Client: The target is the ribonuclease P protein component from Bacteria candidate phyla: MAKPVVDPLDSVMRRGRRVHRPGFSVYWLPLTVPLAPRIVVGQKVDKRATVRNLIRRRIRSVLSQAHLRGVGLVVVGRKPILELTFQQLKADLGRILQQIK

The starting nanobody, numbered sequentially along its chain, is: EVQLVESGGGLVEAGGSLRLSCVASGLTFSSYIMAWFRQVPGQEREFVSHINGSGGSTYYADSVKGRFTISRDNAKNAMYLQMNELKPDDTAVYYCAAAFEYDDDYSDPDVYDFWGQGTQVTVSS

Predicted starting complex, target first:
Amino acid sequence: MAKPVVDPLDSVMRRGRRVHRPGFSVYWLPLTVPLAPRIVVGQKVDKRATVRNLIRRRIRSVLSQAHLRGVGLVVVGRKPILELTFQQLKADLGRILQQIK
Amino acid sequence: EVQLVESGGGLVEAGGSLRLSCVASGLTFSSYIMAWFRQVPGQEREFVSHINGSGGSTYYADSVKGRFTISRDNAKNAMYLQMNELKPDDTAVYYCAAAFEYDDDYSDPDVYDFWGQGTQVTVSS
């Protein structure tokens, strides 16, 4: 009778929609429970922690400007993100976020 | 909520063996890459081993290759680390970690979504 309780992040990753770009991937799913956005920037992007933190801050800035509601979201940085200016990242990621609403 | 609970740590003489276990709840276990990391106070967490969701692909840090074996039992939501030929340098707190597949380097602790509380392994000479 009792079903396993599954974390909302699990639902986003298993059942969510996926958009892949050279510089990042976006996973998202409508949710009725709150879930803070997850930003994944691993050492495949850059071995230097200062660079990874810069990329995380840039992604966070774009996410905060989108004012997303009722959605679980995961953004995964990819190595080509290093070739993007902040304006290019904002444009590319922002376009995807507009489609999510 | 996800819980990863390690067990099986303890004190063992050099050359001995231990088997660590990690039992998971709150996630679809077979969908996750599972890993062991270890940490000595004052140092960054060190990658030990990871295993993919099906158990078909395993990876080991050079320092443990040939001595440690990672495995998983998806029916029990459990992952294991068989540690043979233990050395004093293996002394550390061992952590279970879980990550969804992001197509990244799973030796990197930053890609892991969930972590256990750790279990102490002490190897005396």

Consultant: Every structure and change in binding here is a computational prediction, not a measurement.

Client: The first candidate is D108H, in CDR3, where Asp108 has no steady contact with the target. What happens?

Consultant: Computed binding goes down. No reliable pose emerges, so the contacts offer no explanation, and the starting design remains the incumbent.

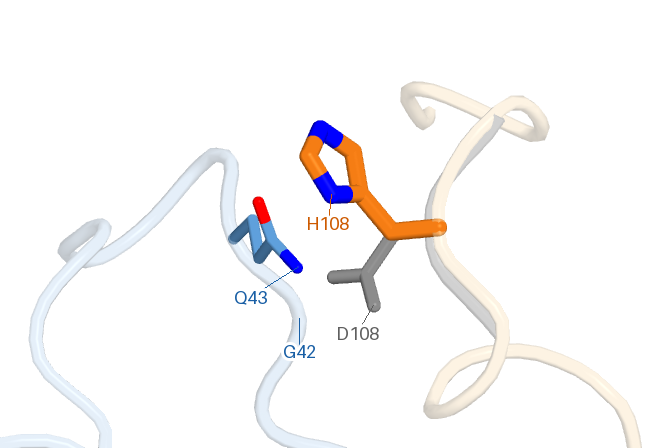
D108H overlaid on the earlier pose near Gly42 and Gln43, with the old side chain gray, the new one orange and target residues blue. In every panel, a dashed line is a polar contact in that particular model; some don't hold up in repeat predictions, and the text doesn't count them.

Client: What about F100N? Phe100, also in CDR3, rests against the target's Met13.

Consultant: Computed binding goes down sharply, and the pose becomes uncertain. Small, polar asparagine probably cannot replace an aromatic ring against a greasy methionine.

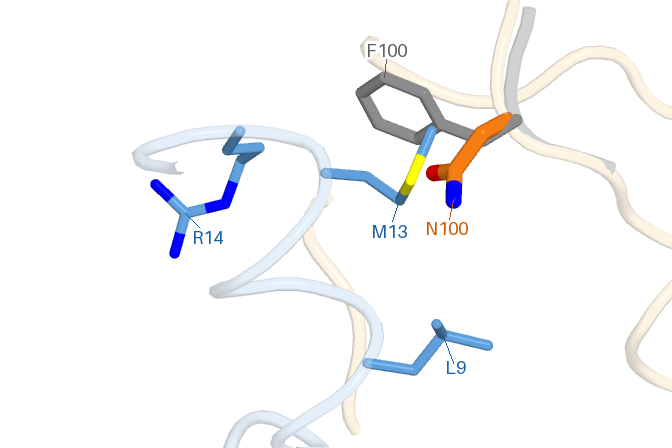
F100N overlaid on the earlier pose near target Leu9, Met13 and Arg14.

Client: And F100Y, at that same contact with Met13?

Consultant: Computed binding goes up, making this the incumbent. Tyr100 lies against the target's helical Leu9, Asp10 and Met13 and hydrogen-bonds to Asp10 and Arg14. The binder's Thr28 moves its hydrogen bond from Asp10 to Asp7. Tyrosine likely suits this patch because its ring covers the nonpolar residues while its hydroxyl can reach the charged ones.

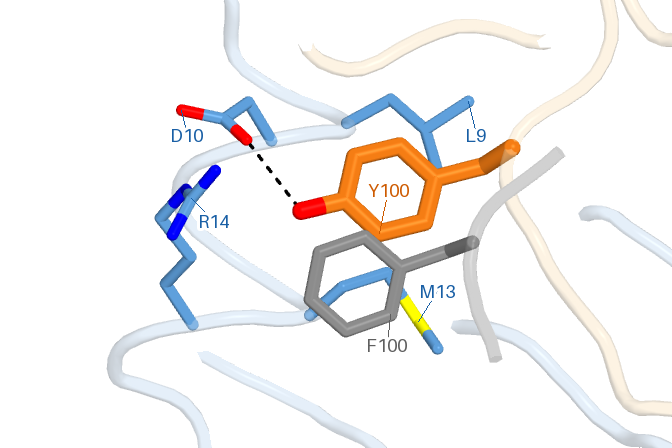
F100Y with target Leu9, Asp10, Met13 and Arg14.

Client: Next is D108Q. In this incumbent, Asp108 touches the target's Gln43 and hydrogen-bonds to its backbone.

Consultant: Here computed binding goes up, and the edit is carried forward. Gln108 still leans on Gln43, but the hydrogen bond is gone. The pose shifts, and the binder's Tyr32 and Asp113 lose their packing on target Leu9 and Arg38, respectively. These contacts don't explain the gain.

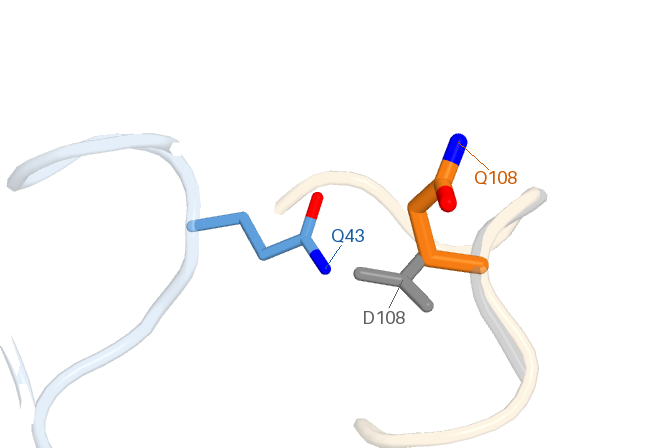
D108Q near target Gln43, with the old binder overlaid on the new pose.

Client: What if T28H and Y102L come together? Thr28, in CDR1, touches and hydrogen-bonds to the target's Asp7 and Asp10. Tyr102, in CDR3, covers its Met13, Val40 and Val76.

Consultant: The pair sends computed binding far down. His28 keeps Asp7 but loses Asp10, Leu102 reaches only Val40, and the shifted binder loses contacts with target Gly42 and Gln43. Leucine may be too small to span the patch between helix and strands, though either edit could be responsible.

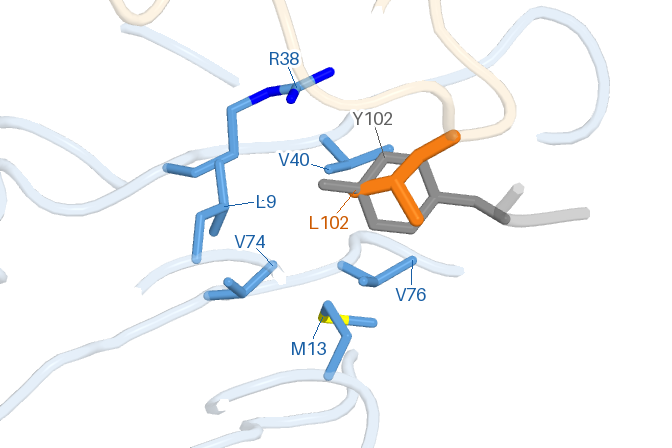
Y102L with the surrounding target residues, including Met13, Val40 and Val76.

Client: How about S31D with D110S? Ser31, in CDR1, hydrogen-bonds to the target's Asp10 and Arg14. Asp110, in CDR3, hydrogen-bonds to its Gln43 and forms a salt bridge with Arg52.

Consultant: Computed binding goes down steeply, with no trustworthy pose. Asp31 might repel Asp10, and Ser110 lacks the charge to pair with arginine, but this candidate cannot separate those effects.

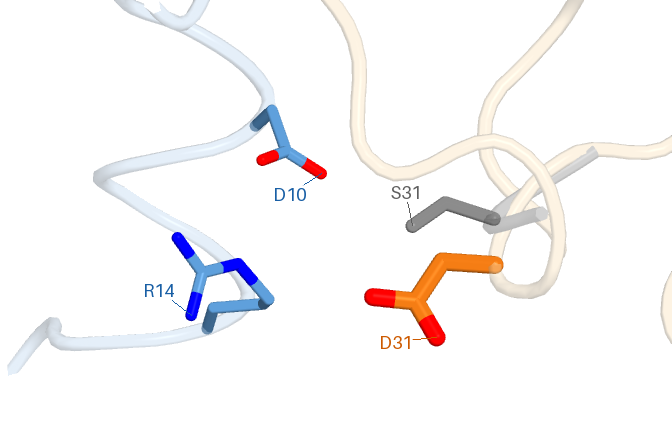
S31D with target Asp10 and Arg14.

Client: What does E101D do? Glu101 is in CDR3 and makes no lasting target contact.

Consultant: It takes computed binding a long way down. Asp101 has no steady contact either, yet the pose shifts: the binder's Thr28 loses its hold on target Asp7 and Asp10, while its Val2 and Gly26 meet Asp7. The longer glutamate may support the loop's shape, but direct contacts don't explain the result.

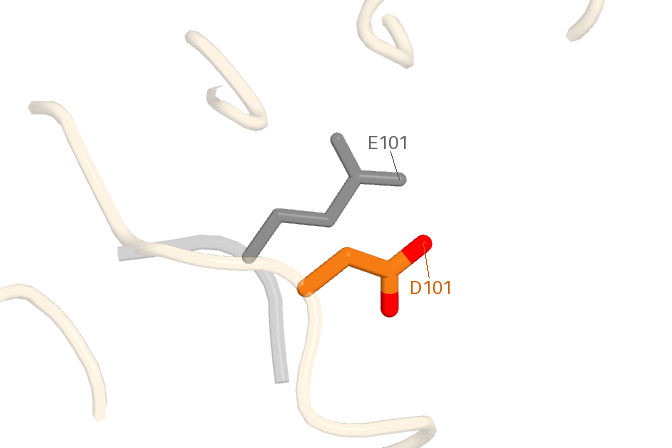
E101D, with no target residue close enough to be drawn.

Client: Take D104K with D110N. Asp104, in CDR3, sits against the target's Gly42 and hydrogen-bonds to the backbone of Gln43 and Lys44. Asp110 engages Gln43 and Arg52.

Consultant: Computed binding goes down heavily, and no dependable pose is found. Removing two negative charges and adding a positive one plausibly clashes with this basic surface, although the shares of the two edits are unknown.

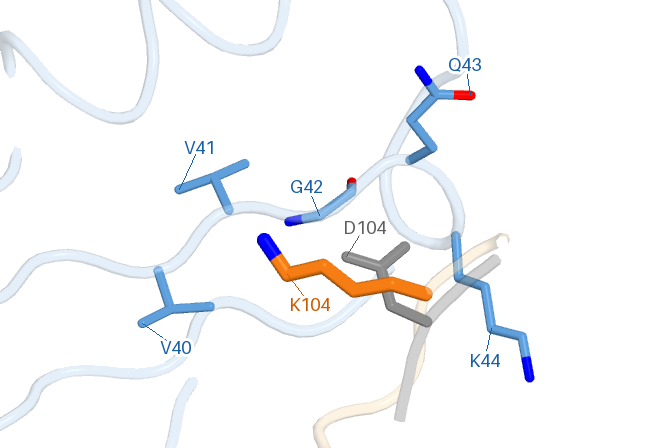
D104K overlaid on the earlier pose beside target residues Val40 through Lys44.

Client: And T28R with S30N, both in CDR1? Thr28 holds the target's Asp7 and Asp10, while Ser30 just grazes its Arg14.

Consultant: With these, computed binding goes up, and both join the incumbent. Arg28 keeps the backbone hydrogen bond to Asp7 and forms a salt bridge with Asp10, despite lying near the positive Arg14. Asn30 has no steady partner. In CDR3, Ser107 and Gln108 gain hydrogen bonds to target Gln43. The salt bridge is a plausible contributor, but neither edit is isolated.

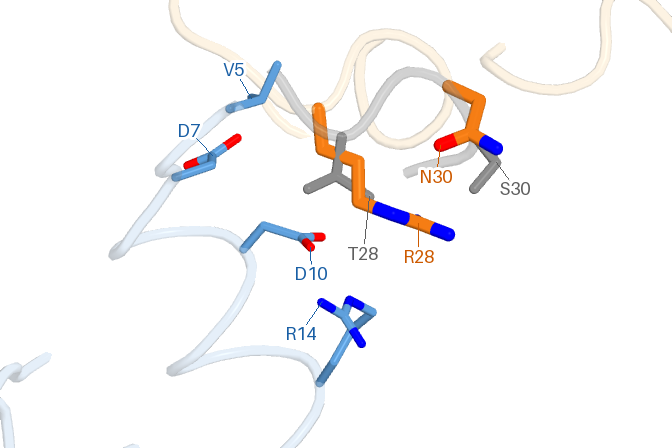
T28R and S30N with target Val5, Asp7, Asp10 and Arg14.

Client: Now R28T with Q108D. Arg28 has those contacts with Asp7 and Asp10, and Gln108 hydrogen-bonds to the target's Gln43 and Arg52.

Consultant: Computed binding goes down by a wide margin. Thr28 loses the salt bridge to Asp10. Asp108 gains one with Arg52, but it and the binder's Ser107 no longer hydrogen-bond to Gln43. A new charge pair apparently need not repay what is lost elsewhere.

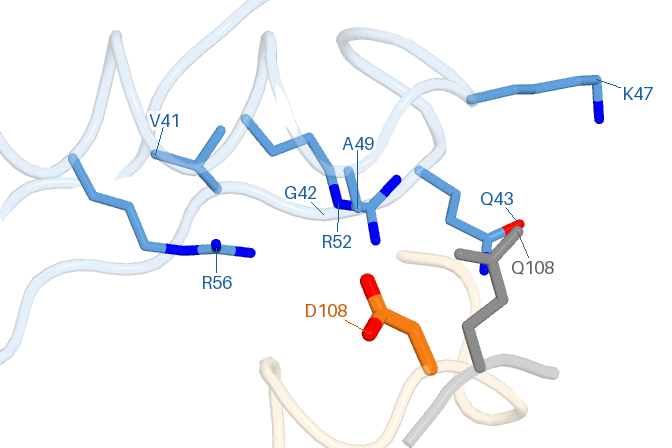
Q108D with nearby target residues, including Gln43, Arg52 and Arg56.

Client: What about Y100E? Tyr100 covers the target's Leu9, Asp10 and Met13 and hydrogen-bonds to Asp10.

Consultant: Computed binding goes down drastically, leaving no credible pose. Glutamate gives up the ring and would put a negative charge near Asp10, and both probably hurt.

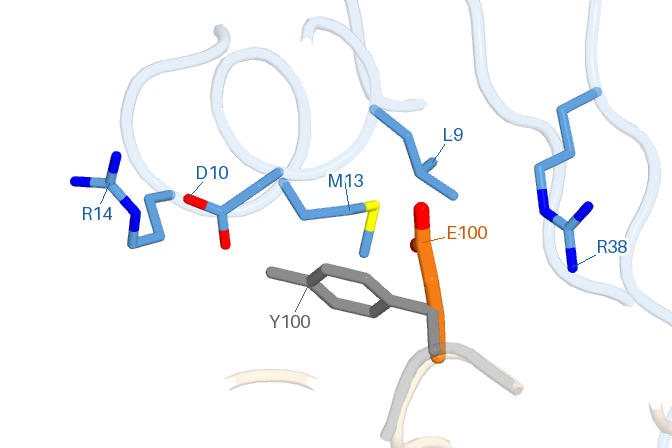
Y100E overlaid on the earlier pose near target Leu9, Asp10, Met13 and Arg14.

Client: Suppose R28T is paired with E101D. Arg28 grips the target's Asp7 and Asp10, and Glu101 still has no steady partner.

Consultant: That brings computed binding far down. The pose shifts, Thr28 moves to target Asp10 and Arg14, and the binder's Tyr32 trades Asp7 for Asp10. Its Val2 and Gly26 meet Asp7, as with E101D alone, which suggests that edit drives the rearrangement.

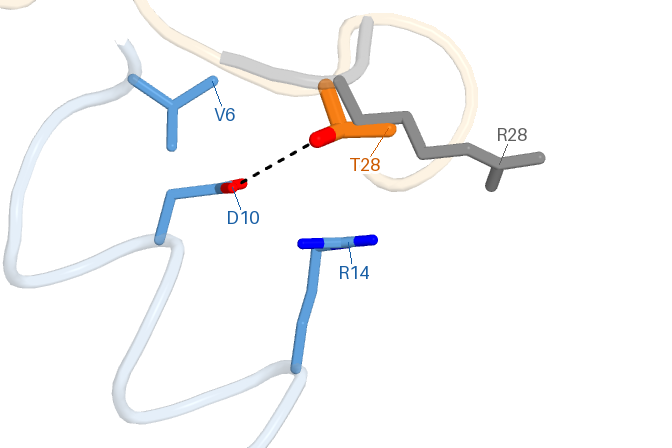
R28T near target Val6, Asp10 and Arg14, with the old binder overlaid on the new pose.

Client: And D110S alone? Asp110 now forms salt bridges with the target's helical Arg52 and Arg56.

Consultant: Computed binding goes down sharply. Ser110 only brushes Arg52, and the binder's Asp105 and Ser107 lose contacts with target Gln43. This isolates position 110, whose negative charge seems to anchor the loop against the arginines.

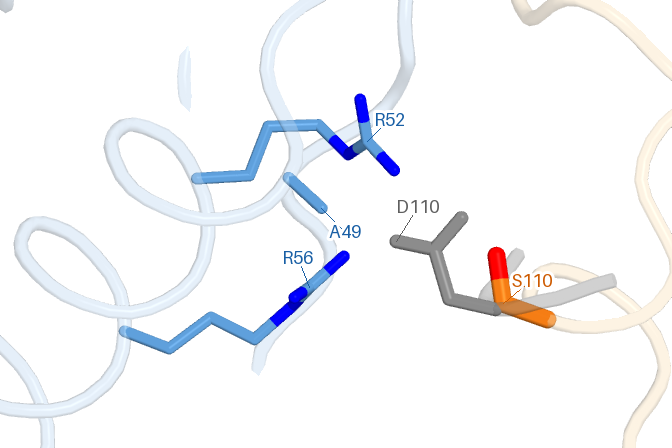
D110S with target Ala49, Arg52 and Arg56.

Client: How does S107K fare? Ser107, in CDR3, hydrogen-bonds to the target's Gln43 through both backbone and side chain.

Consultant: Computed binding holds about level, so the incumbent stays. Lys107 keeps only the backbone bond, while the binder's Asp110 adds a backbone bond to target Arg56. The serine hydroxyl appears dispensable.

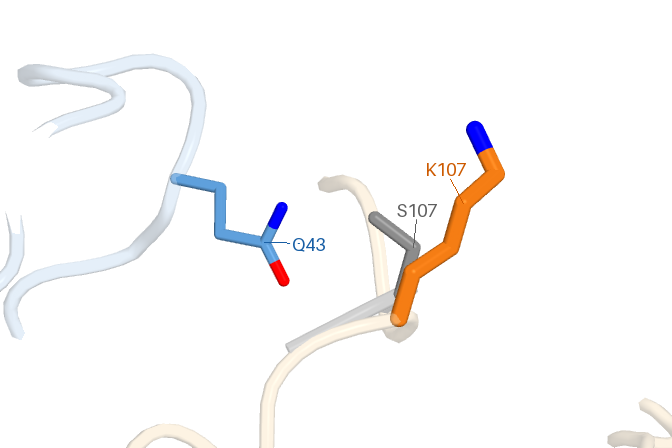
S107K with target Gln43.

Client: Consider R28T with D113N. Arg28 pairs with the target's Asp10, and Asp113, in CDR3, lies against the strand residue Arg38 in a salt bridge.

Consultant: Together they push computed binding far down. Both salt bridges disappear: Thr28 retains uncharged contacts with Asp7 and Asp10, and Asn113 touches target Leu9 instead of Arg38. Hydrogen bonds to Gln43 go too. The lost charge pairs are a likely cause, in unknown proportion.

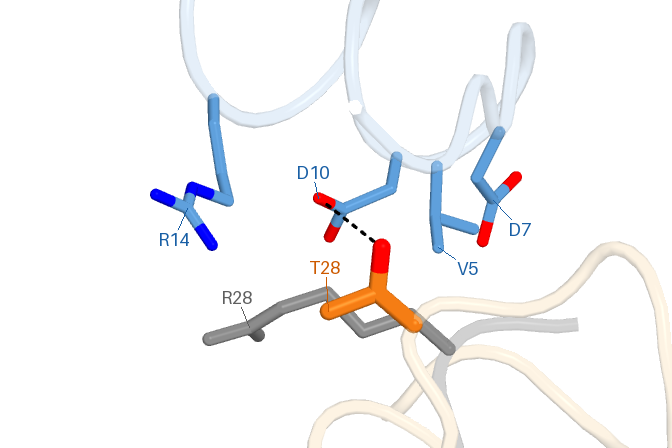
R28T with target Val5, Asp7, Asp10 and Arg14.

Client: What of L27F with D110H? Leu27, in CDR1, skims the target's Asp7, and Asp110 bridges Arg52 and Arg56.

Consultant: Computed binding goes down greatly. Phe27 makes only glancing contact with target Val5 and Asp7. His110 hydrogen-bonds to Arg56 but forms no salt bridge. Given the result for D110S alone, the missing charge could suffice, leaving the effect of L27F unclear.

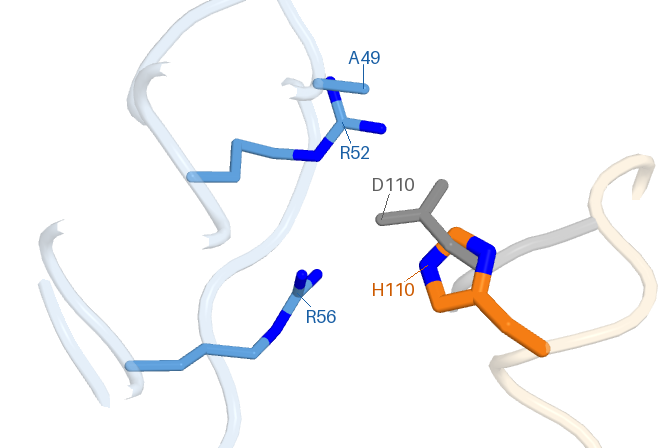
D110H with target Ala49, Arg52 and Arg56.

Client: And D104S? Asp104 nestles against the target's Gly42 and Lys44 and hydrogen-bonds to the backbone of Gln43 and Lys44.

Consultant: Down goes computed binding, by a large amount. Ser104 scarcely reaches target Val40 and Gly42, and the binder's Tyr102 and Ser107 let go of Val76 and Gln43, respectively. A carboxylate accepts hydrogen bonds from backbone amides well, and serine probably lacks the reach and charge to substitute.

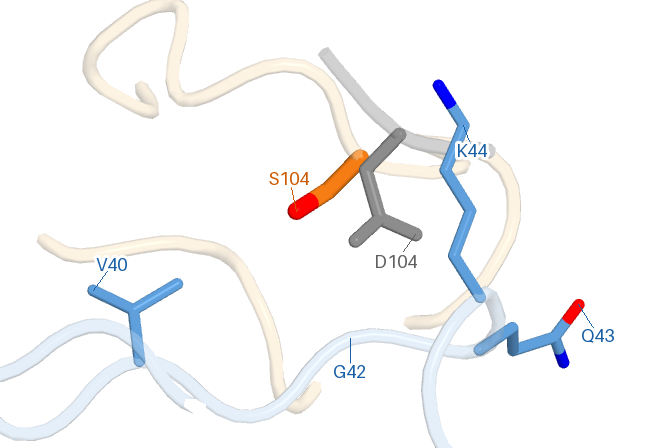
D104S with target Val40, Gly42, Gln43 and Lys44.

Client: What happens with Y32Q? Tyr32, in CDR1, rests on the target's Asp7 and hydrogen-bonds to it.

Consultant: Computed binding goes down severely, and the pose is unresolved. Glutamine can also donate hydrogen bonds, so the ring's reach and rigidity may be what matters.

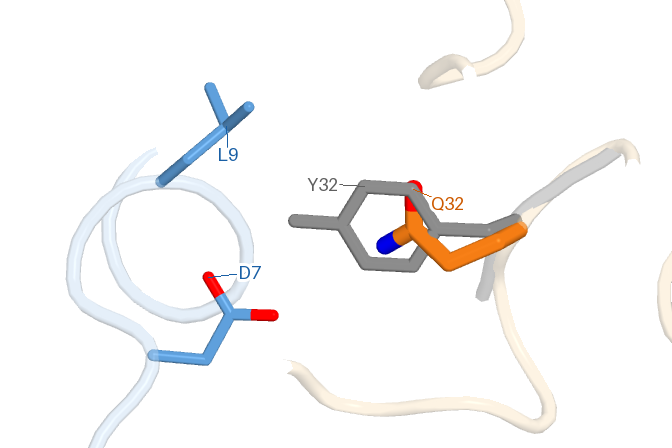
Y32Q overlaid on the earlier pose near target Asp7 and Leu9.

Client: And Y100D, where Tyr100 spans the target's Leu9, Asp10 and Met13?

Consultant: Computed binding goes far down, without a convincing pose. Like asparagine and glutamate, aspartate presumably leaves the nonpolar patch uncovered, and it could also repel Asp10.

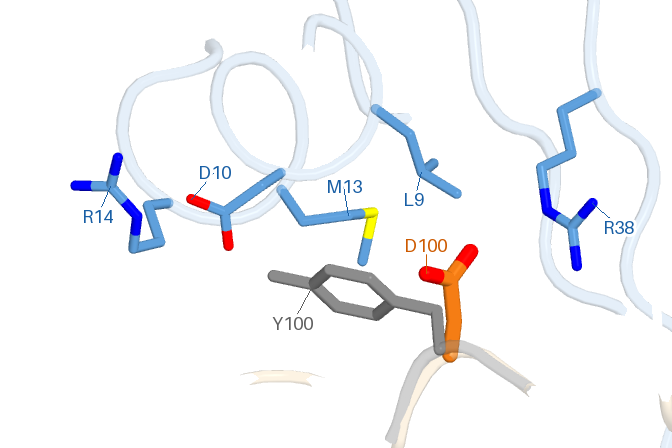
Y100D overlaid on the earlier pose near target Leu9, Asp10, Met13 and Arg14.

Client: Which design is best overall?

Consultant: The incumbent carrying T28R, S30N, F100Y and D108Q. Its computed binding is far above the starting design's, and its predicted interface is moderately confident. The sequence is: EVQLVESGGGLVEAGGSLRLSCVASGLRFNSYIMAWFRQVPGQEREFVSHINGSGGSTYYADSVKGRFTISRDNAKNAMYLQMNELKPDDTAVYYCAAAYEYDDDYSQPDVYDFWGQGTQVTVSS

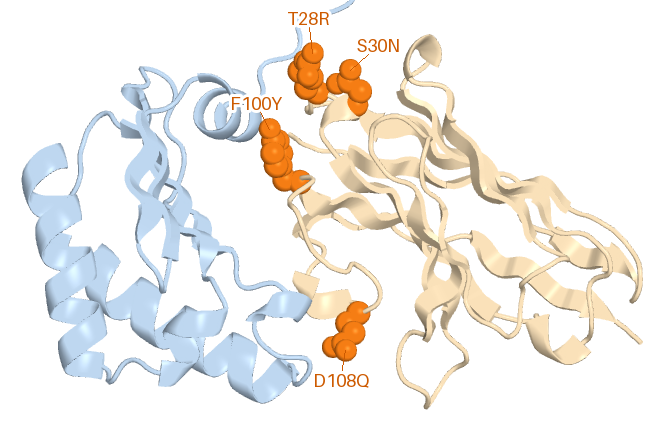
The final complex, with the target pale blue, the binder pale orange and side chains that differ from the start as orange spheres.

Client: So what does this target want from a binder?

Consultant: The predictions favor aromatic rings over its nonpolar patch, especially the binder's Tyr100 on target Leu9 and Met13. Tyr102 extends that cover to Val40 and Val76, though it is only changed alongside another edit. Around the target's acidic Asp7 and Asp10, they favor hydrogen-bond donors: Tyr32 and, less certainly, Ser31 and the positively charged Arg28.

On the basic side, they favor acids: the binder's Asp104 against the target backbone at Gln43 and Lys44, Asp110 between Arg52 and Arg56, and probably Asp113 at Arg38. Acid is not preferred everywhere, since glutamine outperforms aspartate at binder position 108, and position 107 tolerates lysine.

The predictions argue against replacing the rings at 32 and 100 with smaller polar or acidic side chains, removing the charge at 104 or 110, and shortening Glu101, which appears to matter even without a steady target contact.